Nanobody substitutions against a winged helix-turn-helix protein

A phenylalanine sits one helical turn from a tyrosine near the N-terminus of the target, a winged helix-turn-helix domain-containing protein from an Actinomycetes bacterium. All structures and outcomes here are computed, and none has been confirmed by experiment.

Target, possibly one domain of the protein: MDGQSAELTPTEFKLLYTLAQQPGRVATRDELLQKIWGRRETHRDRTVDVFVGRLRDKIDRRASKHTFVQTRYGVGYKLEAVPK

Starting nanobody: QVQLVESGGGLVQPGGSLRLSCAASGFTSIFPLTNWYRQVPGQGLEWVTSINSGDNINYADSVKGRFTVSRDNPKSTVSLQMNSLKPEDTGVYYCMAFDDGGTFALHWGQGTQVTVSS

Here is the predicted structure of the unmutated complex.
Amino acid sequence: MDGQSAELTPTEFKLLYTLAQQPGRVATRDELLQKIWGRRETHRDRTVDVFVGRLRDKIDRRASKHTFVQTRYGVGYKLEAVPK
Amino acid sequence: QVQLVESGGGLVQPGGSLRLSCAASGFTSIFPLTNWYRQVPGQGLEWVTSINSGDNINYADSVKGRFTVSRDNPKSTVSLQMNSLKPEDTGVYYCMAFDDGGTFALHWGQGTQVTVSS
């Protein structure tokens, strides 16, 4: 935002890209795991959570006025601009 | 160096039209997913629309039927046709694009002001 750029790894890019296809819609952790890693959620699978954390470090922590990657606890994640 | 430059903003009366453009320069690849966002003064940033390279388009409910996004790949531009404009559409409009040609990066433009006022 504000003419800034953020470089992402291929997996981080795919995660953000997937969320950006339907902004404001909660994508479940299982849905994201299937779309990005090609598998179903299993017990203690924290892969999506780890990559969301990396996305937040690159996108939300650098944004001056908003965060973009939002958590719906117990469900999943969405892309939605929220004032800091 | 990759840049996105918005243009076409201005002052228009309610019910009027504007056409915004988002021009890319320095890209090493095609735009796979381009978004328009708007910032209303004193409010948050609102997603407006998206278009990908396969012409899958999504609109925010607040603009459906009034705004049309389109892409011209040879010119590396994405356009936003805004019709039936309302005072509530006033804001700074930003484009944002995902670049997957060599490095995976997210780019934002600097914004263009749209003011809808009598």
């Amino acid at each position: 935002m504000d003419g800034q750029s953020a470089e992402l790894t291929p997996t981080e890019f795919k995660l953000l890209y997937t969320l950006a296809q339907q902004p404001g819609r909660v994508a479940t952790r299982d849905e994201l795991l299937q779309k990005i890693w090609g598998r179903r959620e299993t017990h203690r699978d924290r892969t999506v959570d780890v990559f969301v954390g990396r996305l937040r470090d690159k996108i939300d922590r650098r944004a001056s006025k908003h965060t973009f990657v939002q958590t719906r606890y117990g469900v999943g994640y969405k892309l939605e601009a929220v004032p800091k | 160096q990759v840049q996105l430059v918005e243009s076409g903003g201005g002052l228009v009366q309610p019910g009027g039209s504007l056409r915004l453009s988002c021009a890319a320069s320095g890209f090493t690849s095609i735009f796979p997913l381009t978004n328009w966002y708007r910032q209303v003064p004193g409010q948050g940033l609102e997603w407006v629309t998206s278009i990908n390279s396969g012409d899958n388009i999504n609109y925010a409910d607040s603009v459906k039927g009034r705004f049309t996004v389109s892409r011209d790949n040879p010119k590396s531009t994405v356009s936003l046709q805004m019709n039936s404009l309302k005072p509530e559409d006033t804001g700074v409009y930003y484009c944002m694009a995902f670049d997957d040609g060599g490095t995976f990066a997210l780019h934002w433009g600097q914004g263009t002001q749209v003011t809808v006022s009598s």

Numbering is sequential along each chain. All substitutions are in the binder, and each mutant is made from the incumbent, the best design so far.

The first mutant is p.Leu33Val + p.Phe104Leu, in CDR1 and CDR3. The starting nanobody has no reliable placement on the target, so its contacts are unknown. Relative to the incumbent, the pair is predicted to be detrimental to binding. The mutant's placement is also uncertain, leaving no structural explanation.

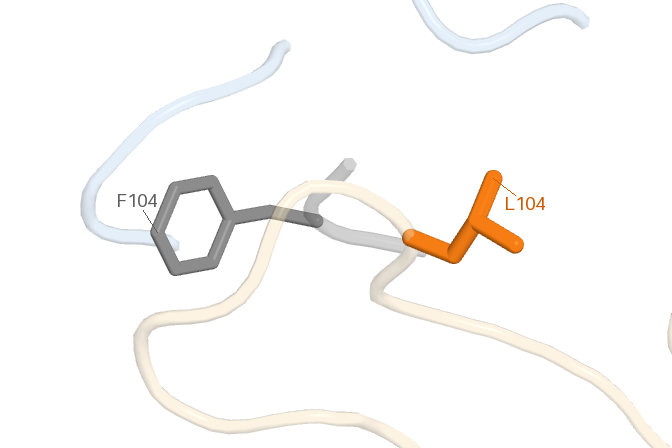
Close-up of p.Phe104Leu, with the old binder overlaid on the new pose, the old side chain gray, the new one orange, and no target residue (otherwise blue) near enough to draw. Dashes in these pictures mark polar contacts in a single prediction; the text follows the consensus of the predictions, so the two can differ.

Next, p.Leu33Tyr + p.Ser50Met enlarges side chains in CDR1 and CDR2. After these substitutions, predicted affinity is lower. No dependable binding mode emerges.

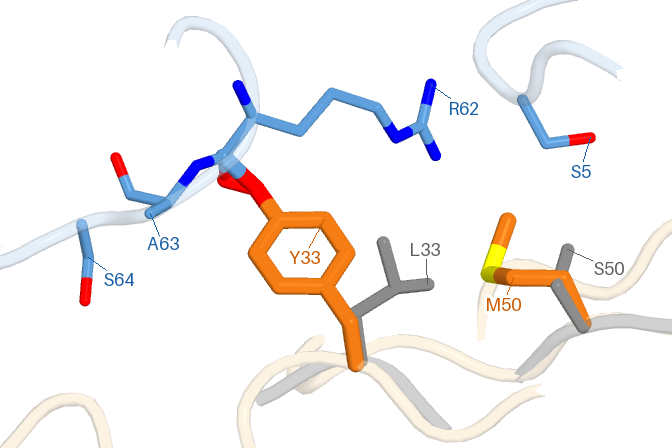
Overlay of p.Leu33Tyr + p.Ser50Met on the new pose, with target Ser5, Arg62, Ala63 and Ser64.

In CDR3, p.Asp99Tyr + p.Ala105Pro replaces an acid with an aromatic ring and restricts the backbone. The computed consequence is weakened binding. The complex remains too uncertain to interpret.

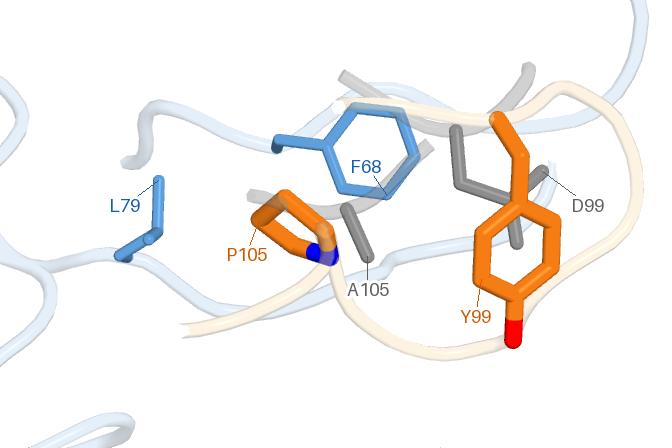
Overlay of p.Asp99Tyr + p.Ala105Pro on the new pose, with target Phe68 and Leu79.

The mutant p.Ser50Lys + p.Leu106Arg adds positive charge to CDR2 and CDR3. The call is that predicted binding is down, again without trustworthy contacts.

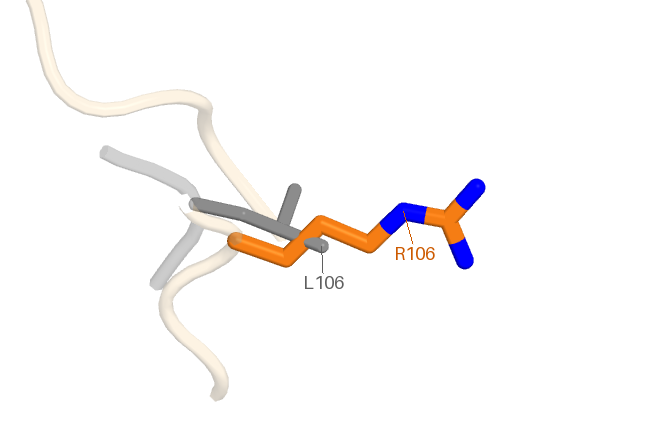
Overlay of p.Leu106Arg on the new pose, with no target residue in range.

With p.Leu33Met + p.Phe98Val, CDR1 gains a flexible side chain and CDR3 loses a ring. The pair is expected to be detrimental to binding. Docking stays unresolved, and the starting nanobody is still the incumbent.

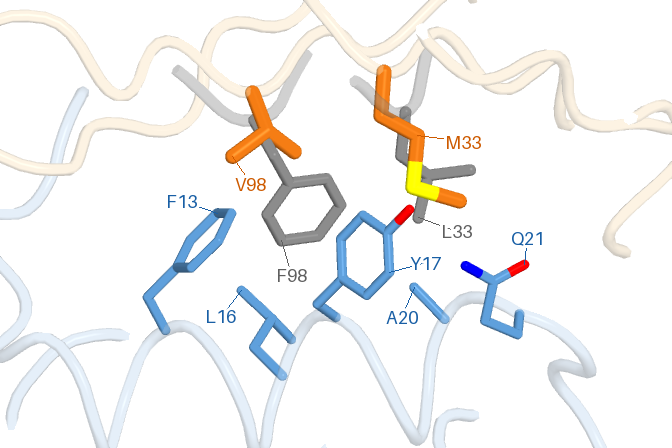
Close-up of p.Leu33Met + p.Phe98Val with target Phe13, Leu16, Tyr17, Ala20 and Gln21.

The single substitution p.Asp99Gln swaps a CDR3 acid for a longer, neutral amide. After it, predicted affinity is far higher, and this mutant becomes the incumbent. The nanobody now has a credible pose, although its Gln99 only grazes target Phe13, too little to explain the gain. Losing the charge may ease burial of the loop or alter its shape. The earlier tyrosine also removes that charge, but its effect cannot be separated from that of the accompanying proline.

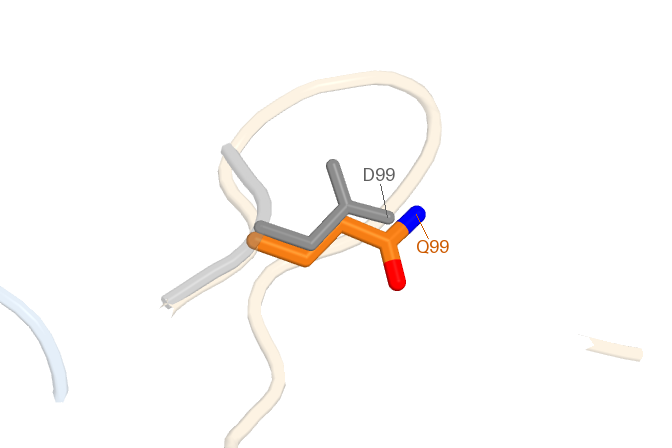
Close-up of p.Asp99Gln, with no target residue near enough to draw.

Next is p.Ala105Arg, at a CDR3 alanine that lightly contacts target Ala6, Glu7, Leu8 and Phe13. The modelled consequence is weakened binding, so alanine stays. The arginine packs against target Glu7, forms a salt bridge with it and hydrogen-bonds to target Ser5, while binder His107 loses its own bond to that serine. The new contacts may come at the cost of a better existing arrangement.

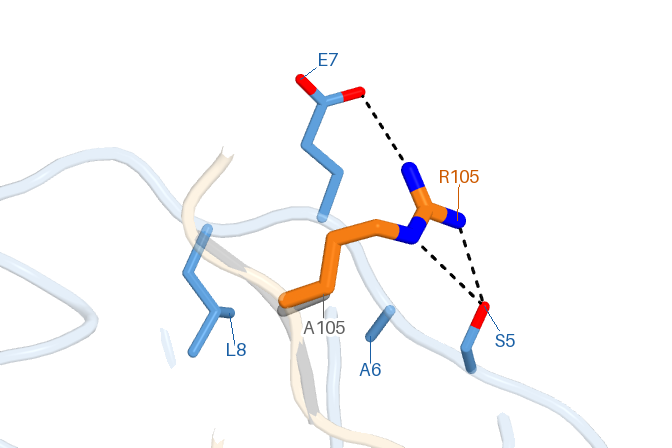
Close-up of p.Ala105Arg with target Ser5, Ala6, Glu7 and Leu8.

In p.Pro32Ala + p.Asn58Arg, the outgoing CDR1 proline rests against target Phe13 and Tyr17, and the CDR2 asparagine brushes target Gln21. The call is that predicted binding is up, and both substitutions are carried forward. Binder Ala32 only skims the two rings, while Arg58 hydrogen-bonds to the backbone of target Gln21 and lies against target Gln22. Elsewhere, binder Met96 and Leu106 gain packing with target Phe68 and Ile59, respectively. Binder Trp108 gains a backbone bond to target Gly3, and binder Leu45 loses one to target His66. Arginine's reach plausibly helps, but neither substitution is tested alone.

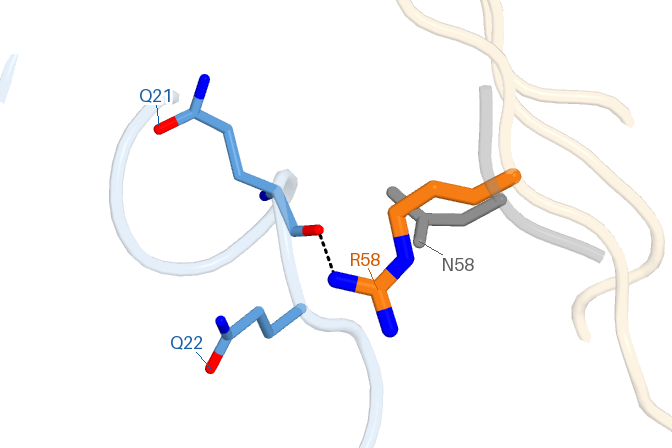
Close-up of p.Asn58Arg with target Gln21 and Gln22.

The mutant p.Ala105His + p.Leu106Val changes the lightly engaged CDR3 alanine and its neighbour, which pairs its backbone with target Ala6 and contacts target Leu16 and Ile59. The pair is predicted to be about neutral for binding and is not kept. The histidine leans on target Glu7. The valine retains the backbone bond and target Leu16 but trades target Ile59 for Leu8. Gains elsewhere, including a bond from binder Asn35 to the backbone of target Ala20, may balance packing lost by binder Leu45 and Phe104.

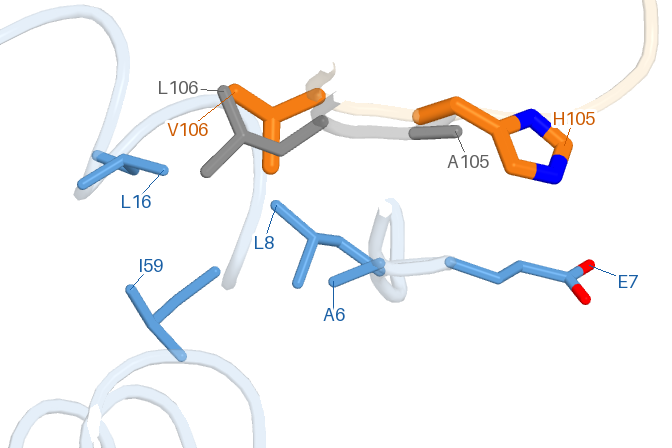
Close-up of p.Ala105His + p.Leu106Val with target Ala6, Glu7, Leu8, Leu16 and Ile59.

Also in CDR3, p.Thr103Arg replaces a threonine that just reaches target Glu7. After this substitution, computed affinity is about the same, and threonine stays. The arginine forms a salt bridge with that glutamate, but binder Trp108 loses its backbone bond to target Gly3. These may cancel, or the bridge may scarcely repay the cost of pulling both charges from water.

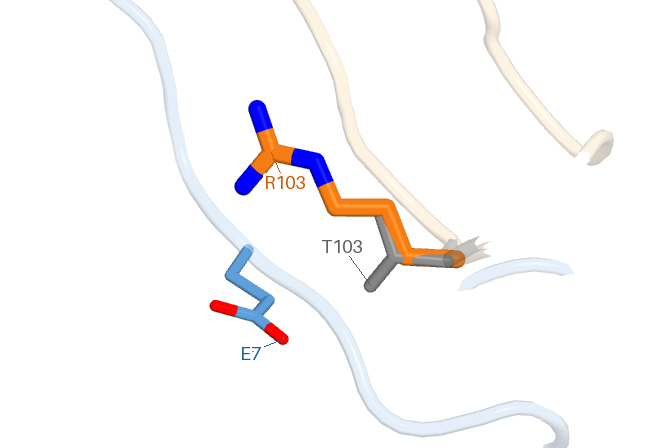
Close-up of p.Thr103Arg with target Glu7.

In CDR2, p.Asn52Gln lengthens an amide that has only marginal contact with target Tyr17. The predicted consequence is greatly weakened binding, and the incumbent stands. The glutamine grazes target Tyr17 and Gln21, and the pose shifts. Binder Leu45 and Phe104 lose packing with target Phe68 and Leu8, respectively, and binder Trp108 loses its bond to target Gly3. The extra methylene may not fit without displacing the nanobody.

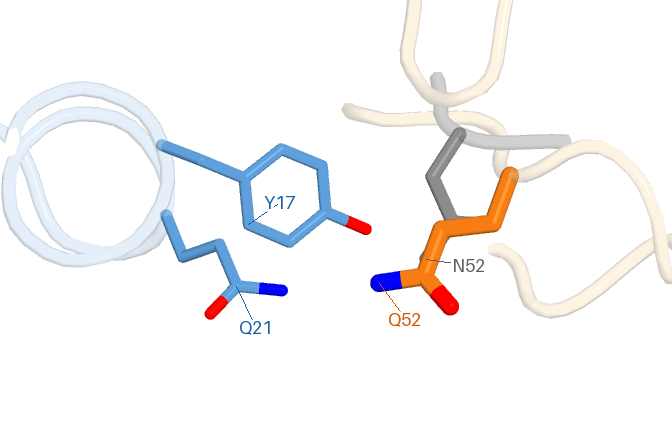
Close-up of p.Asn52Gln with target Tyr17 and Gln21.

Next comes p.Asp100Asn + p.Phe104Ile in CDR3. The aspartate lies against target Phe13, and the phenylalanine covers target Leu8, Thr9, Pro10 and Phe13 while pairing backbones with that leucine. The change is expected to be detrimental to binding and is dropped. Most contacts persist, and binder Thr103 gains packing with target Glu7, but the isoleucine misses target Thr9. A broad ring may suit this patch better, though the asparagine could also be responsible.

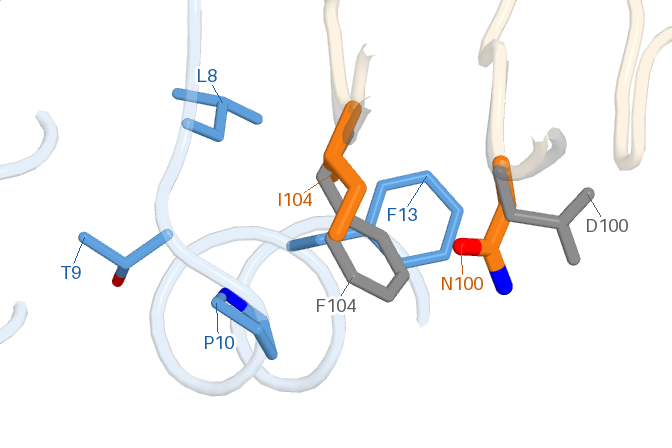
Close-up of p.Asp100Asn + p.Phe104Ile with target Leu8, Thr9, Pro10 and Phe13.

In p.Phe98Leu + p.Gln99Ser, the outgoing CDR3 phenylalanine sits against target Phe13, Leu16, Tyr17 and Ala20, and the glutamine skims target Phe13. The call is that predicted binding is roughly flat, so the incumbent stays. The leucine gives up only target Ala20, and the serine keeps the same faint contact. Binder Leu45 gains target Met1, and binder Trp108 replaces binder Met96 against target Phe68 while losing packing with target Gln4 and Ser5.

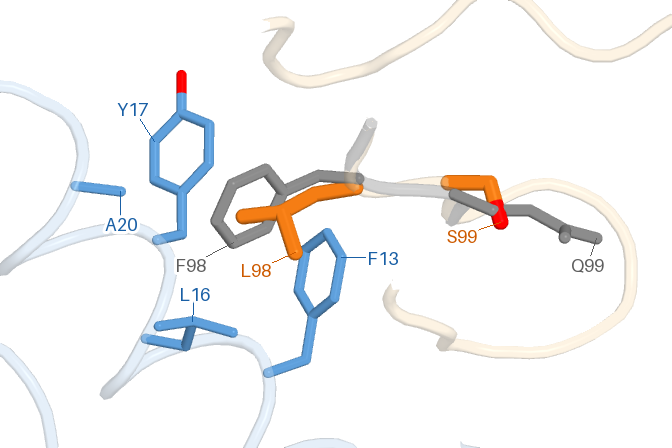
Close-up of p.Phe98Leu + p.Gln99Ser with target Phe13, Leu16, Tyr17 and Ala20.

Alone, p.Phe98Leu replaces the same helix-facing ring while leaving binder Gln99 intact. After it, predicted affinity is higher, making this the incumbent. The leucine again contacts target Phe13, Leu16 and Tyr17. Binder Leu45 and Trp108 again gain target Met1 and Phe68, though the tryptophan loses its bond to target Gly3 and its packing with target Gln4. A smaller hydrophobe may let the framework settle more favorably. By comparison, the serine in the preceding mutant appears to cancel this benefit.

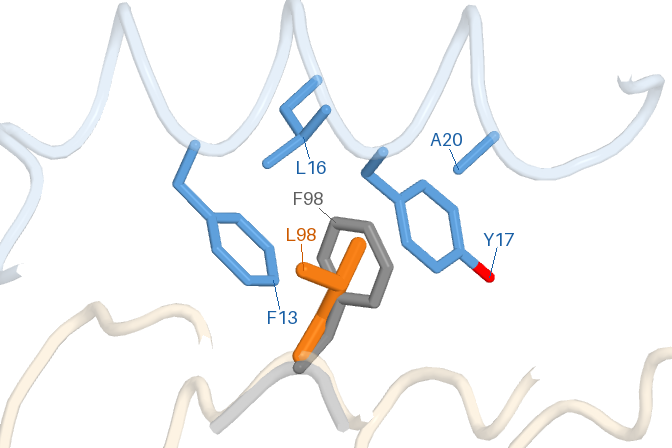
Close-up of p.Phe98Leu with target Phe13, Leu16, Tyr17 and Ala20.

The mutant p.Ile57Thr + p.Leu106Met alters a CDR2 isoleucine without lasting target contact and the CDR3 leucine that meets target Leu16 and Ile59. The computed consequence is strengthened binding, and both substitutions are kept. The threonine remains unengaged, and the methionine keeps the same partners and the backbone bond to target Ala6. Its flexibility might improve the fit, but the contacts neither explain the gain nor assign it.

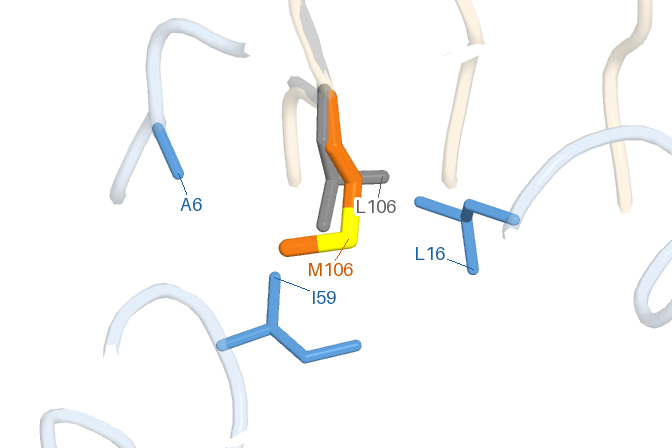
Close-up of p.Leu106Met with target Ala6, Leu16 and Ile59.

With p.Asn52Thr, a short, branched residue replaces the CDR2 asparagine that now brushes target Tyr17 and Gln21. The substitution is predicted to be about neutral for binding and is not adopted. The threonine makes the same light contacts. Together with the glutamine result, this suggests that length matters more here than the particular polar group.

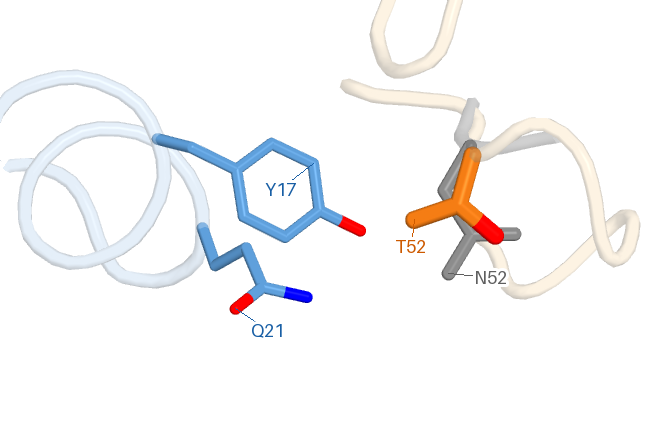
Close-up of p.Asn52Thr with target Tyr17 and Gln21.

The best design overall carries p.Pro32Ala + p.Ile57Thr + p.Asn58Arg + p.Phe98Leu + p.Asp99Gln + p.Leu106Met. Its interface is confidently modelled, and its predicted binding is far better than that of the start.

Final nanobody: QVQLVESGGGLVQPGGSLRLSCAASGFTSIFALTNWYRQVPGQGLEWVTSINSGDNTRYADSVKGRFTVSRDNPKSTVSLQMNSLKPEDTGVYYCMALQDGGTFAMHWGQGTQVTVSS

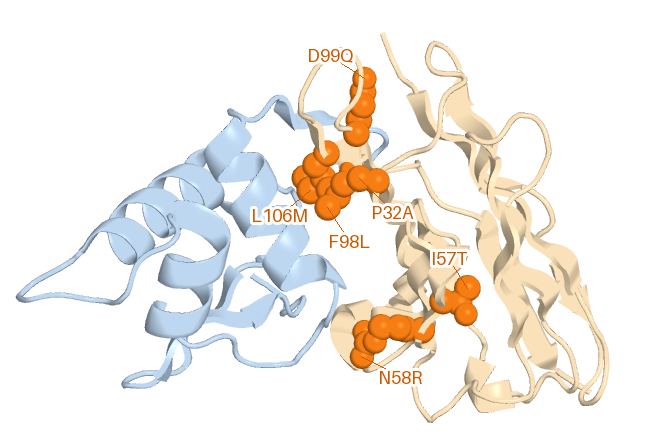
The whole final complex, with the target pale blue, the binder pale orange and side chains that differ from the start as orange spheres.

The predictions favor a binder that pairs its backbone with the target's N-terminal segment and covers the adjacent helix with hydrophobic side chains. Binder Phe104, Met106, Trp108 and Gly109 make backbone bonds to target Leu8, Ala6, Gln4 and Gly3, respectively. The helix face of target Phe13, Leu16, Tyr17 and Ala20 takes binder Leu33, Leu98, Phe104 and Met106, with leucine preferred over phenylalanine at 98. Large hydrophobic framework residues, including Leu45, Trp47 and Trp108, extend the interface, while binder Asn35 and Arg58 hydrogen-bond to the backbone at the helix's end.

They also favor glutamine at binder position 99, a short polar residue at 52 and alanine at 105. They argue against aspartate at 99, glutamine at 52 and arginine at 105, and salt bridges to target Glu7 bring no predicted gain from either position tried.